How does a small protein grip a surface that is part exposed backbone, part grease and part charge? The target, a cyanophycin synthetase family protein from an unclassified Adlercreutzia, presents a strand edge with hydrogen bonds to offer, beside a helix where nonpolar side chains lie among acidic and basic ones.

The target sequence is: MTRASGEHLPLRVIRVAVHPGRMICDVQVRKGVSRYASAEIMGAVLEKRPALRHHACINDVGPRFADVMMGTSIPHVLEHVIIDIQVQDALQSAFQSVSHPSAQARKHAPLFVGTTEWISEDAGTARVEFSFIDDIQAMKALRQALDLLNEILKS

The starting binder, a 66-residue miniprotein, is: MAAGRYVLEEKDPSSPDDRRRVVLRVLLGDFEPEIEITRRQLERWRRYLEAAGVPAVEARREVVDR

Every structure and every effect on binding described here comes from computation, not from experiment. Each mutant is compared with the reference, the best design up to that point.

The binder's Ile35, in its third strand, rests against the target's Met139. What does an aromatic ring do here, in p.Ile35Phe?

Result: The substitution is predicted to be harmful. Phe35 reaches the target's Val16 as well as Met139, but the binder shifts, and its Asp30 loses a salt bridge to the target's Arg143. The ring probably needs more room than this spot allows.

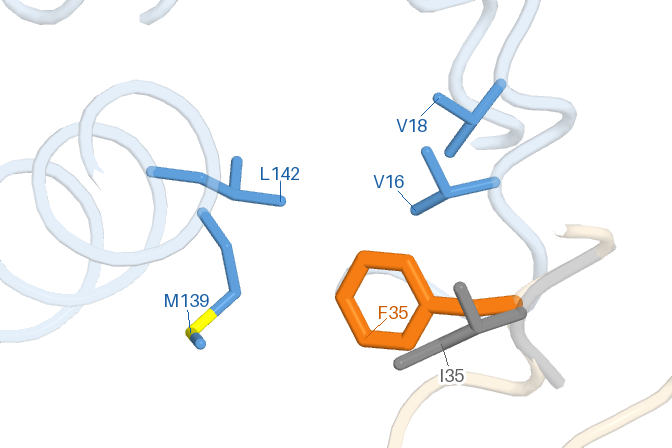
The p.Ile35Phe substitution near the target's Val16, Val18, Met139 and Leu142, with the old side chain gray, the new one orange and target residues blue. Here and below, any dashes link polar atoms that lie close in one sampled model; the description keeps to bonds found in a majority of the models.

On the binder's first helix, Tyr48 lies against the target's Ile136, Met139 and Lys140. With that lysine nearby, how does p.Tyr48Asp fare?

Result: It is predicted to be very harmful, and no reliable binding arrangement emerges. A short, charged aspartate presumably cannot replace a broad ring over nonpolar surface.

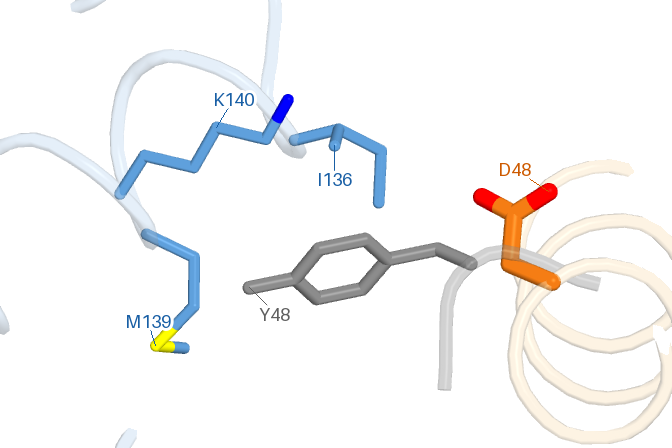
The p.Tyr48Asp substitution, overlaid on the reference pose, with the target's Ile136, Met139 and Lys140.

Glu32, in a binder loop, only grazes the target's Ile14. What happens when p.Glu32Leu makes it hydrophobic?

Result: The prediction is a harmful change. Leu32 meets the target's Val13 and Met139, but the binder's Ile35 loses Met139 and its Trp45 loses the target's Met23. The new contacts seem to come at the expense of existing ones.

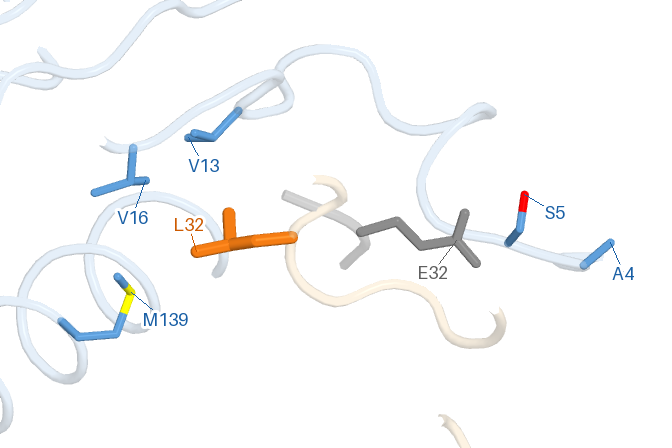
The p.Glu32Leu substitution with the target's Val13, Val16 and Met139.

Val23, in the binder's second strand, hardly touches the target's Arg15. What comes of placing an opposite charge there with p.Val23Glu?

Result: This mutant is predicted to be severely harmful, leaving the binder's placement uncertain. So faint a contact cannot explain that; valine may instead be supporting the binder's own sheet.

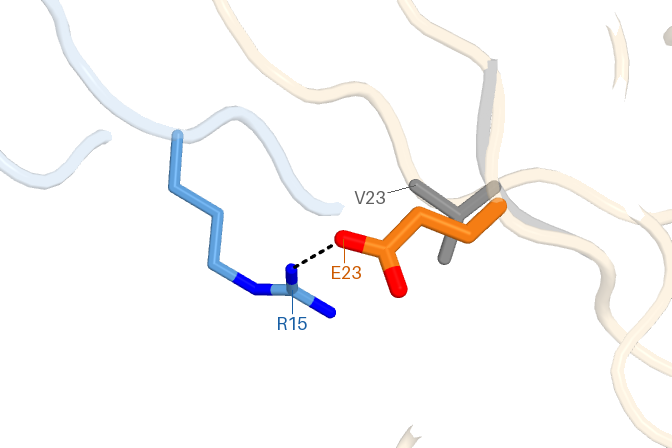
The p.Val23Glu substitution near the target's Arg15.

Return to the binder's Ile35 and its contact with the target's Met139. How does a ring with a hydroxyl behave, in p.Ile35Tyr?

Result: A strongly harmful effect is predicted. Tyr35 touches the target's Val16, Met139 and Leu142, while the binder's Glu36 loses the target's Ala17. Both rings fare worse than isoleucine, which suggests crowding, and tyrosine may also pay for burying a polar group.

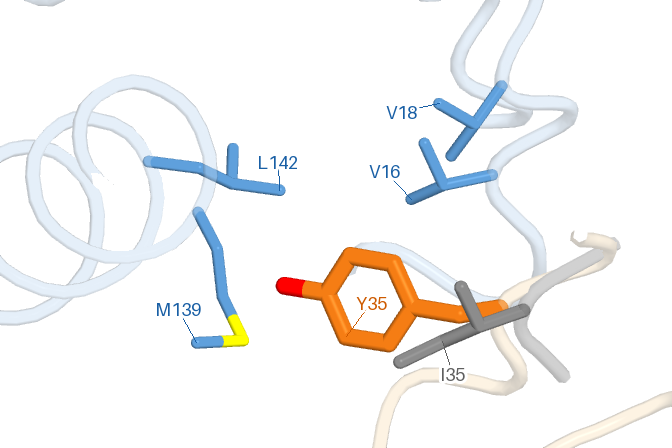
The p.Ile35Tyr substitution with the target's Val16, Val18, Met139 and Leu142.

The binder's loop residue Phe31 leans on the target's Arg143 and Leu146. Is p.Phe31Leu an even exchange of hydrophobic side chains?

Result: It is predicted to be very harmful, with no dependable model of the complex. A flat ring probably covers the arginine and leucine in a way that a smaller, branched group cannot.

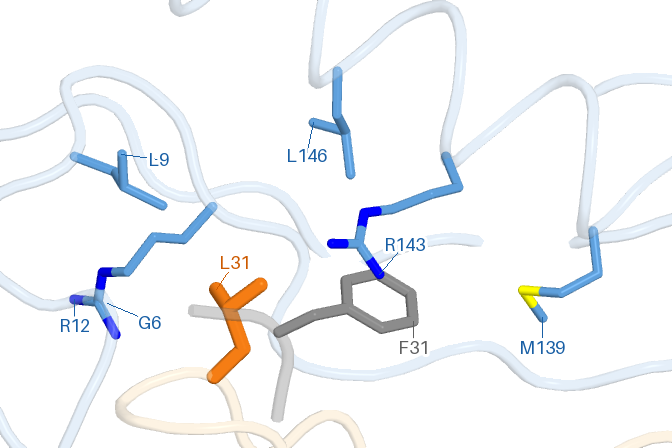
The p.Phe31Leu substitution, overlaid on the reference pose, with the target's Met139, Arg143 and Leu146.

Trp45, on the binder's first helix, contacts the target's Met23, Asp135, Ile136 and Met139, and hydrogen-bonds to Asp135. What follows from p.Trp45Val?

Result: The substitution is predicted to be severely harmful, and the binder finds no convincing position. Valine has neither the indole's breadth nor its hydrogen-bond donor, and both losses may matter.

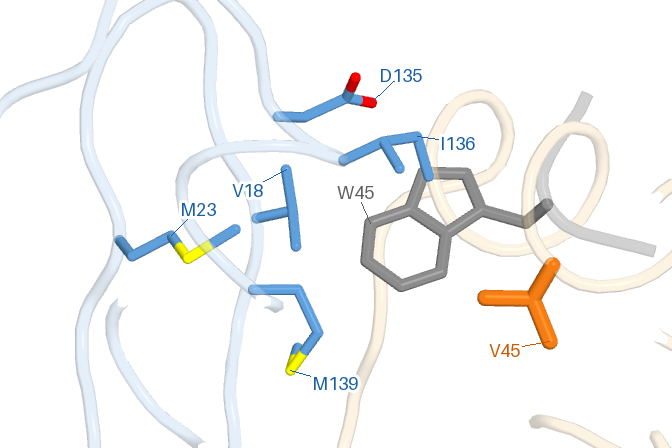
The p.Trp45Val substitution, overlaid on the reference pose, with the target's Met23, Asp135, Ile136 and Met139.

Next door, the binder's Arg44 forms salt bridges with the target's Asp134 and Asp135 and lies against Ile136. How does p.Arg44Tyr compare?

Result: The predicted effect is very harmful, and the docking becomes unreliable. Tyrosine could offer packing, but two adjacent carboxylates likely call for a positive charge.

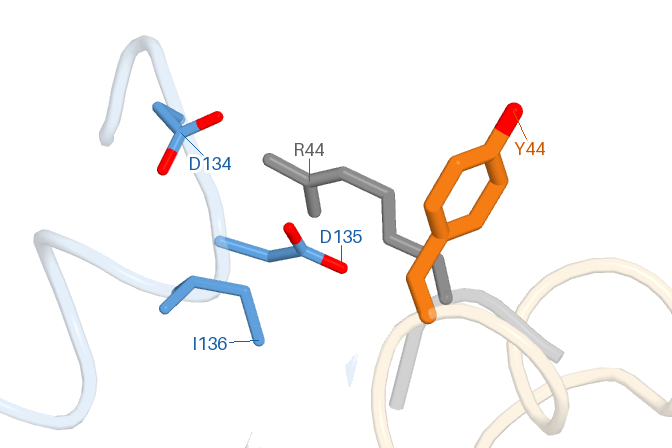
The p.Arg44Tyr substitution with the target's Asp134, Asp135 and Ile136.

Arg21, in the binder's second strand, hydrogen-bonds to the backbone of the target's Val18. What does p.Arg21Tyr do?

Result: It is predicted to be harmful. Tyr21 merely brushes the target's His19, and the binder's Arg44 loses contact with the target's Ile136. Arginine's long, flexible donor seems better suited to reaching that backbone.

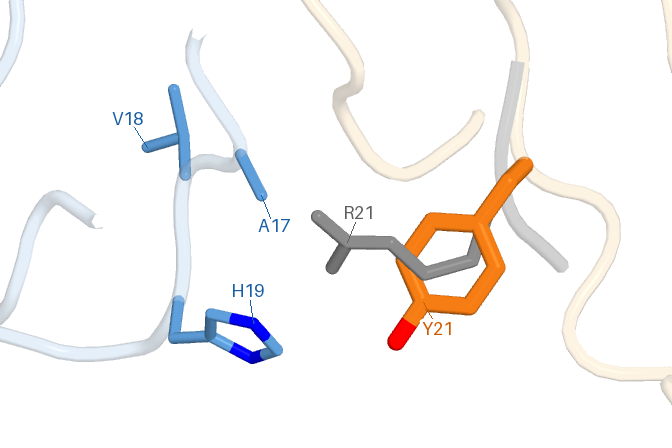
The p.Arg21Tyr substitution with the target's Ala17, Val18 and His19.

Consider again the binder's Glu32, which skims the target's Ile14. What if p.Glu32Ala trims it to a methyl group?

Result: This change is predicted to be helpful, and the mutant becomes the reference. Ala32 only grazes the target's Val13 and Ile14. The binder's Asp30 gives up the target's Arg143 and settles against Leu9, and the binder's Lys11 is no longer close to the like-charged target Arg15. A small residue may let the loop sit more comfortably.

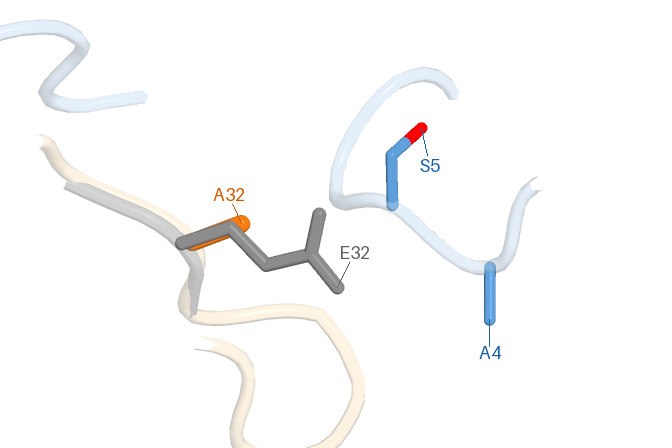
The p.Glu32Ala substitution near the target's Ala4 and Ser5.

Leu27, in the binder's second strand, makes no lasting contact with the target. Does p.Leu27Glu matter?

Result: A helpful effect is predicted, and the substitution joins the reference. Glu27 also lacks a steady partner in this model, so the contacts leave the gain unexplained.

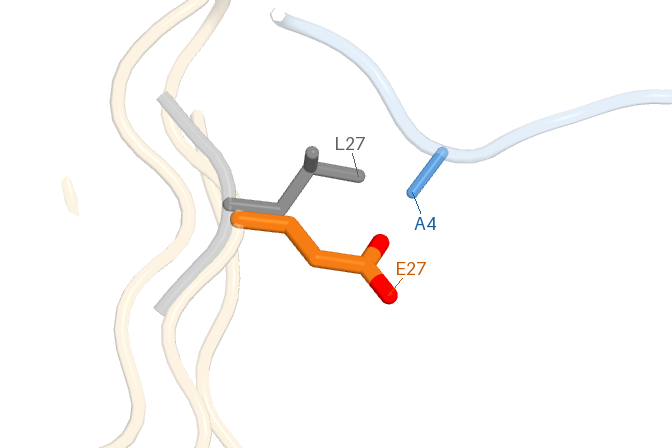
The p.Leu27Glu substitution near the target's Ala4.

The binder's Ala32 now lightly touches the target's Ser5 and Val13. What does the largest side chain do there, in p.Ala32Trp?

Result: The mutant is predicted to be harmful. Trp32 lies on the target's Met139 and Arg143, while the binder's Phe31 loses Arg143 and its Asp30 loses the target's Gly6 and Leu9. As with leucine, bulk here appears to displace neighbors.

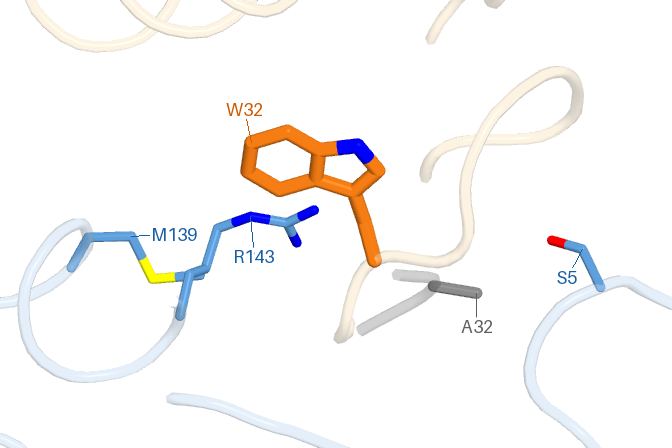
The p.Ala32Trp substitution with the target's Ser5, Met139 and Arg143.

Val54 sits in a binder loop with no regular target contact. What should we expect of p.Val54Ala?

Result: It is predicted to be helpful and is carried forward. Ala54 makes no steady contact either, but the binder's Leu28 gains the target's Arg143, and its Phe31 trades the target's Val13 for Leu146. Any benefit is probably indirect.

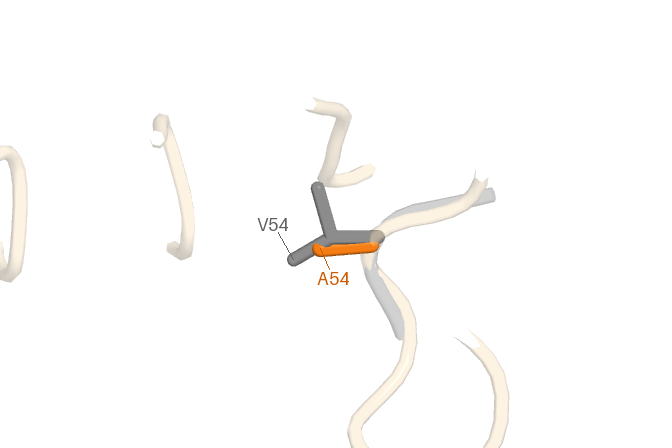
The p.Val54Ala substitution, with no target residue near enough to draw.

The binder's Pro33, in the loop before the third strand, rests on the target's Val13. How does p.Pro33Val fare?

Result: The prediction is harmless, with no real gain, so proline stays. Val33 touches the target's Val13, Ile14 and Arg15, but the binder's Leu28 loses the target's Arg143. These changes may simply offset each other.

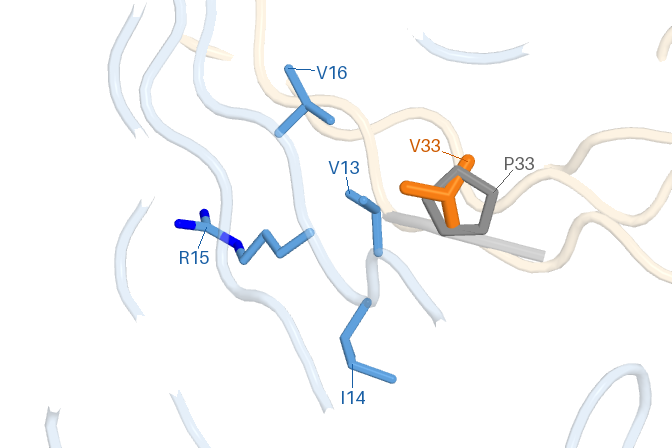
The p.Pro33Val substitution with the target's Val13, Ile14, Arg15 and Val16.

In the current reference, the binder's Phe31 spans the target's Met139, Arg143 and Leu146. What about p.Phe31Ile?

Result: It is predicted to be very harmful. Ile31 keeps Met139 and Arg143 but misses Leu146, and the binder's Trp45 loses the target's Met23. Together with the leucine mutant, this suggests that the ring's shape and reach matter beyond hydrophobicity.

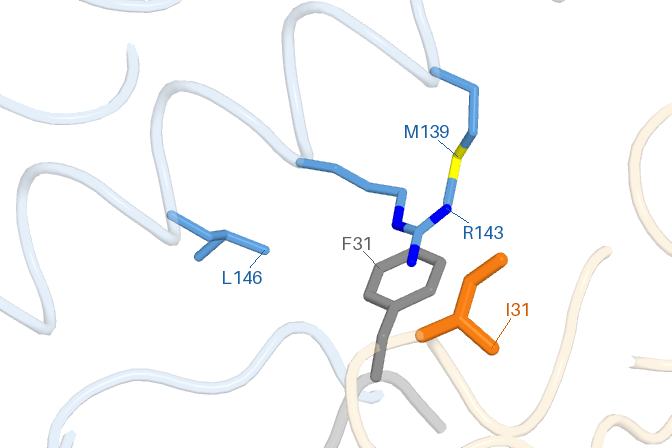
The p.Phe31Ile substitution with the target's Met139, Arg143 and Leu146.

The binder's Trp45 now touches the target's Val18 in addition to its earlier partners. How does p.Trp45Val behave in this background?

Result: Once more, a severely harmful effect is predicted. The complex can be modelled this time, but Val45 barely reaches the target's Ile136, and the hydrogen bond to Asp135 is gone. Valine is apparently too small to bridge the target's sheet and helix.

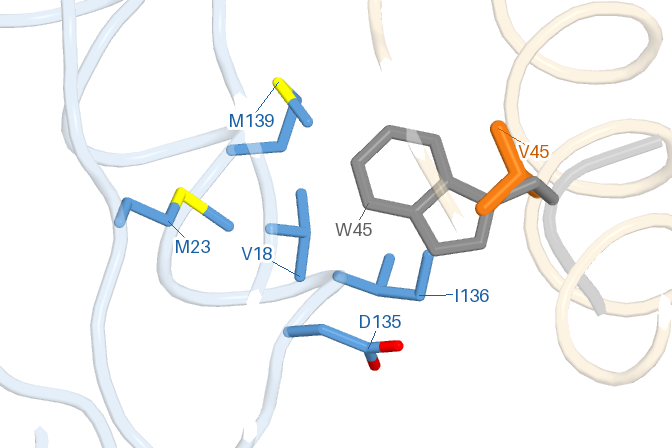
The p.Trp45Val substitution with the target's Val18, Met23, Asp135, Ile136 and Met139.

Glu36, in the binder's third strand, pairs its backbone with the target's Val16 and Val18, touches Ala17 and forms a salt bridge with Arg15. What does removing its charge with p.Glu36Val do?

Result: The substitution is predicted to be harmless, though no better, and is not kept. Val36 retains the backbone bonds and the Ala17 contact. The salt bridge seems dispensable, or valine's preference for strands makes up for it.

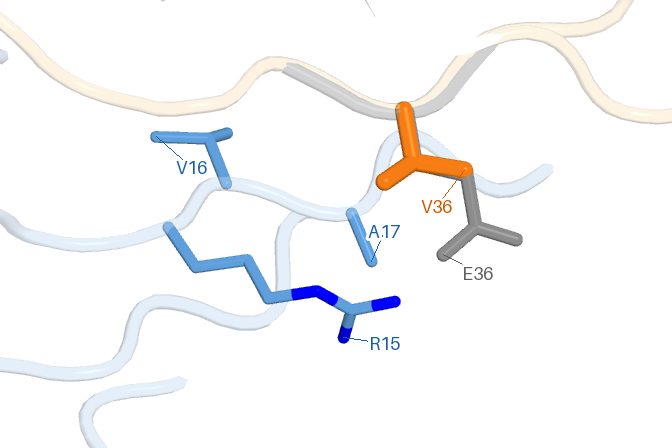
The p.Glu36Val substitution with the target's Arg15, Val16 and Ala17.

On the same binder strand, Glu34 pairs its backbone with the target's Ile14 and Val16 and also bridges to Arg15. What about p.Glu34Val?

Result: This too is predicted to be harmless, and the reference stands. Val34 keeps both backbone partners, while the salt bridge disappears and the binder's Glu36 loses the target's Ala17. Main-chain pairing probably matters more here than charge.

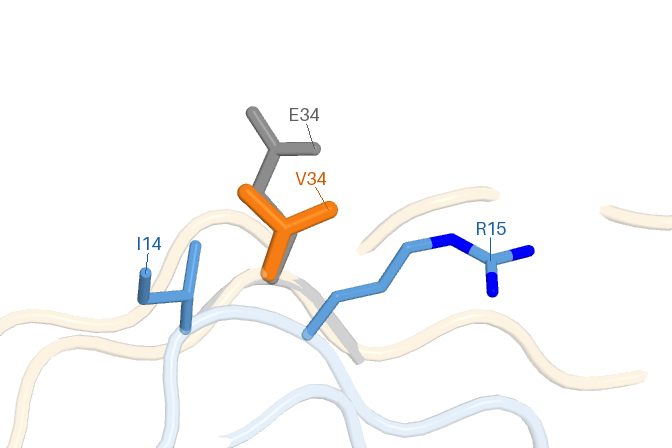
The p.Glu34Val substitution with the target's Ile14 and Arg15.

The best design combines p.Glu32Ala, p.Leu27Glu and p.Val54Ala, and is predicted to bind far better than the starting one. In its confidently modelled interface, Glu27 forms a salt bridge with the target's Arg3, a possible reason for that substitution's benefit, although the earlier model showed no steady contact.

Its sequence is: MAAGRYVLEEKDPSSPDDRRRVVLRVELGDFAPEIEITRRQLERWRRYLEAAGAPAVEARREVVDR

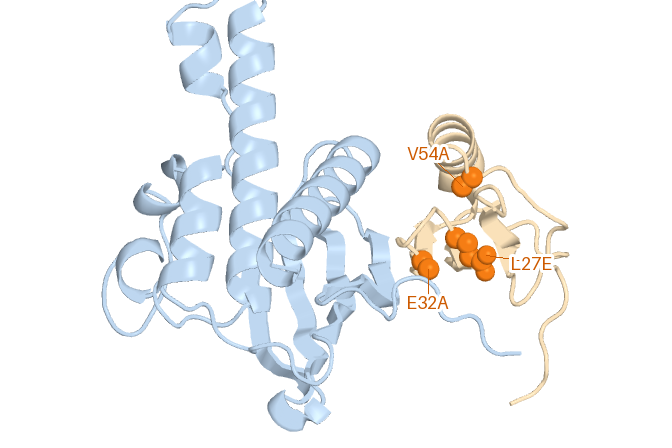
The final complex, with the target pale blue, the binder pale orange and side chains that differ from the start as orange spheres.

So what does this target want? The predictions favor a binder strand whose positions 34 and 36 pair with the backbone of the target's Ile14, Val16 and Val18. Either glutamate can become valine, though the two were never changed together. Against the target's helix, they favor aromatic rings at binder positions 31, 45 and 48, gathered around the target's Met139, with isoleucine at 35. Among polar contacts, they favor the binder's Arg44 facing the target's Asp134 and Asp135, and its Arg21 reaching the backbone of the target's Val18. At the margins, they favor alanine at binder positions 32 and 54 and glutamate at 27. They disfavor shrinking the aromatic anchors, putting a ring at 35, adding bulk at 32 or placing an acid at 23, even when a substitution brings new contacts.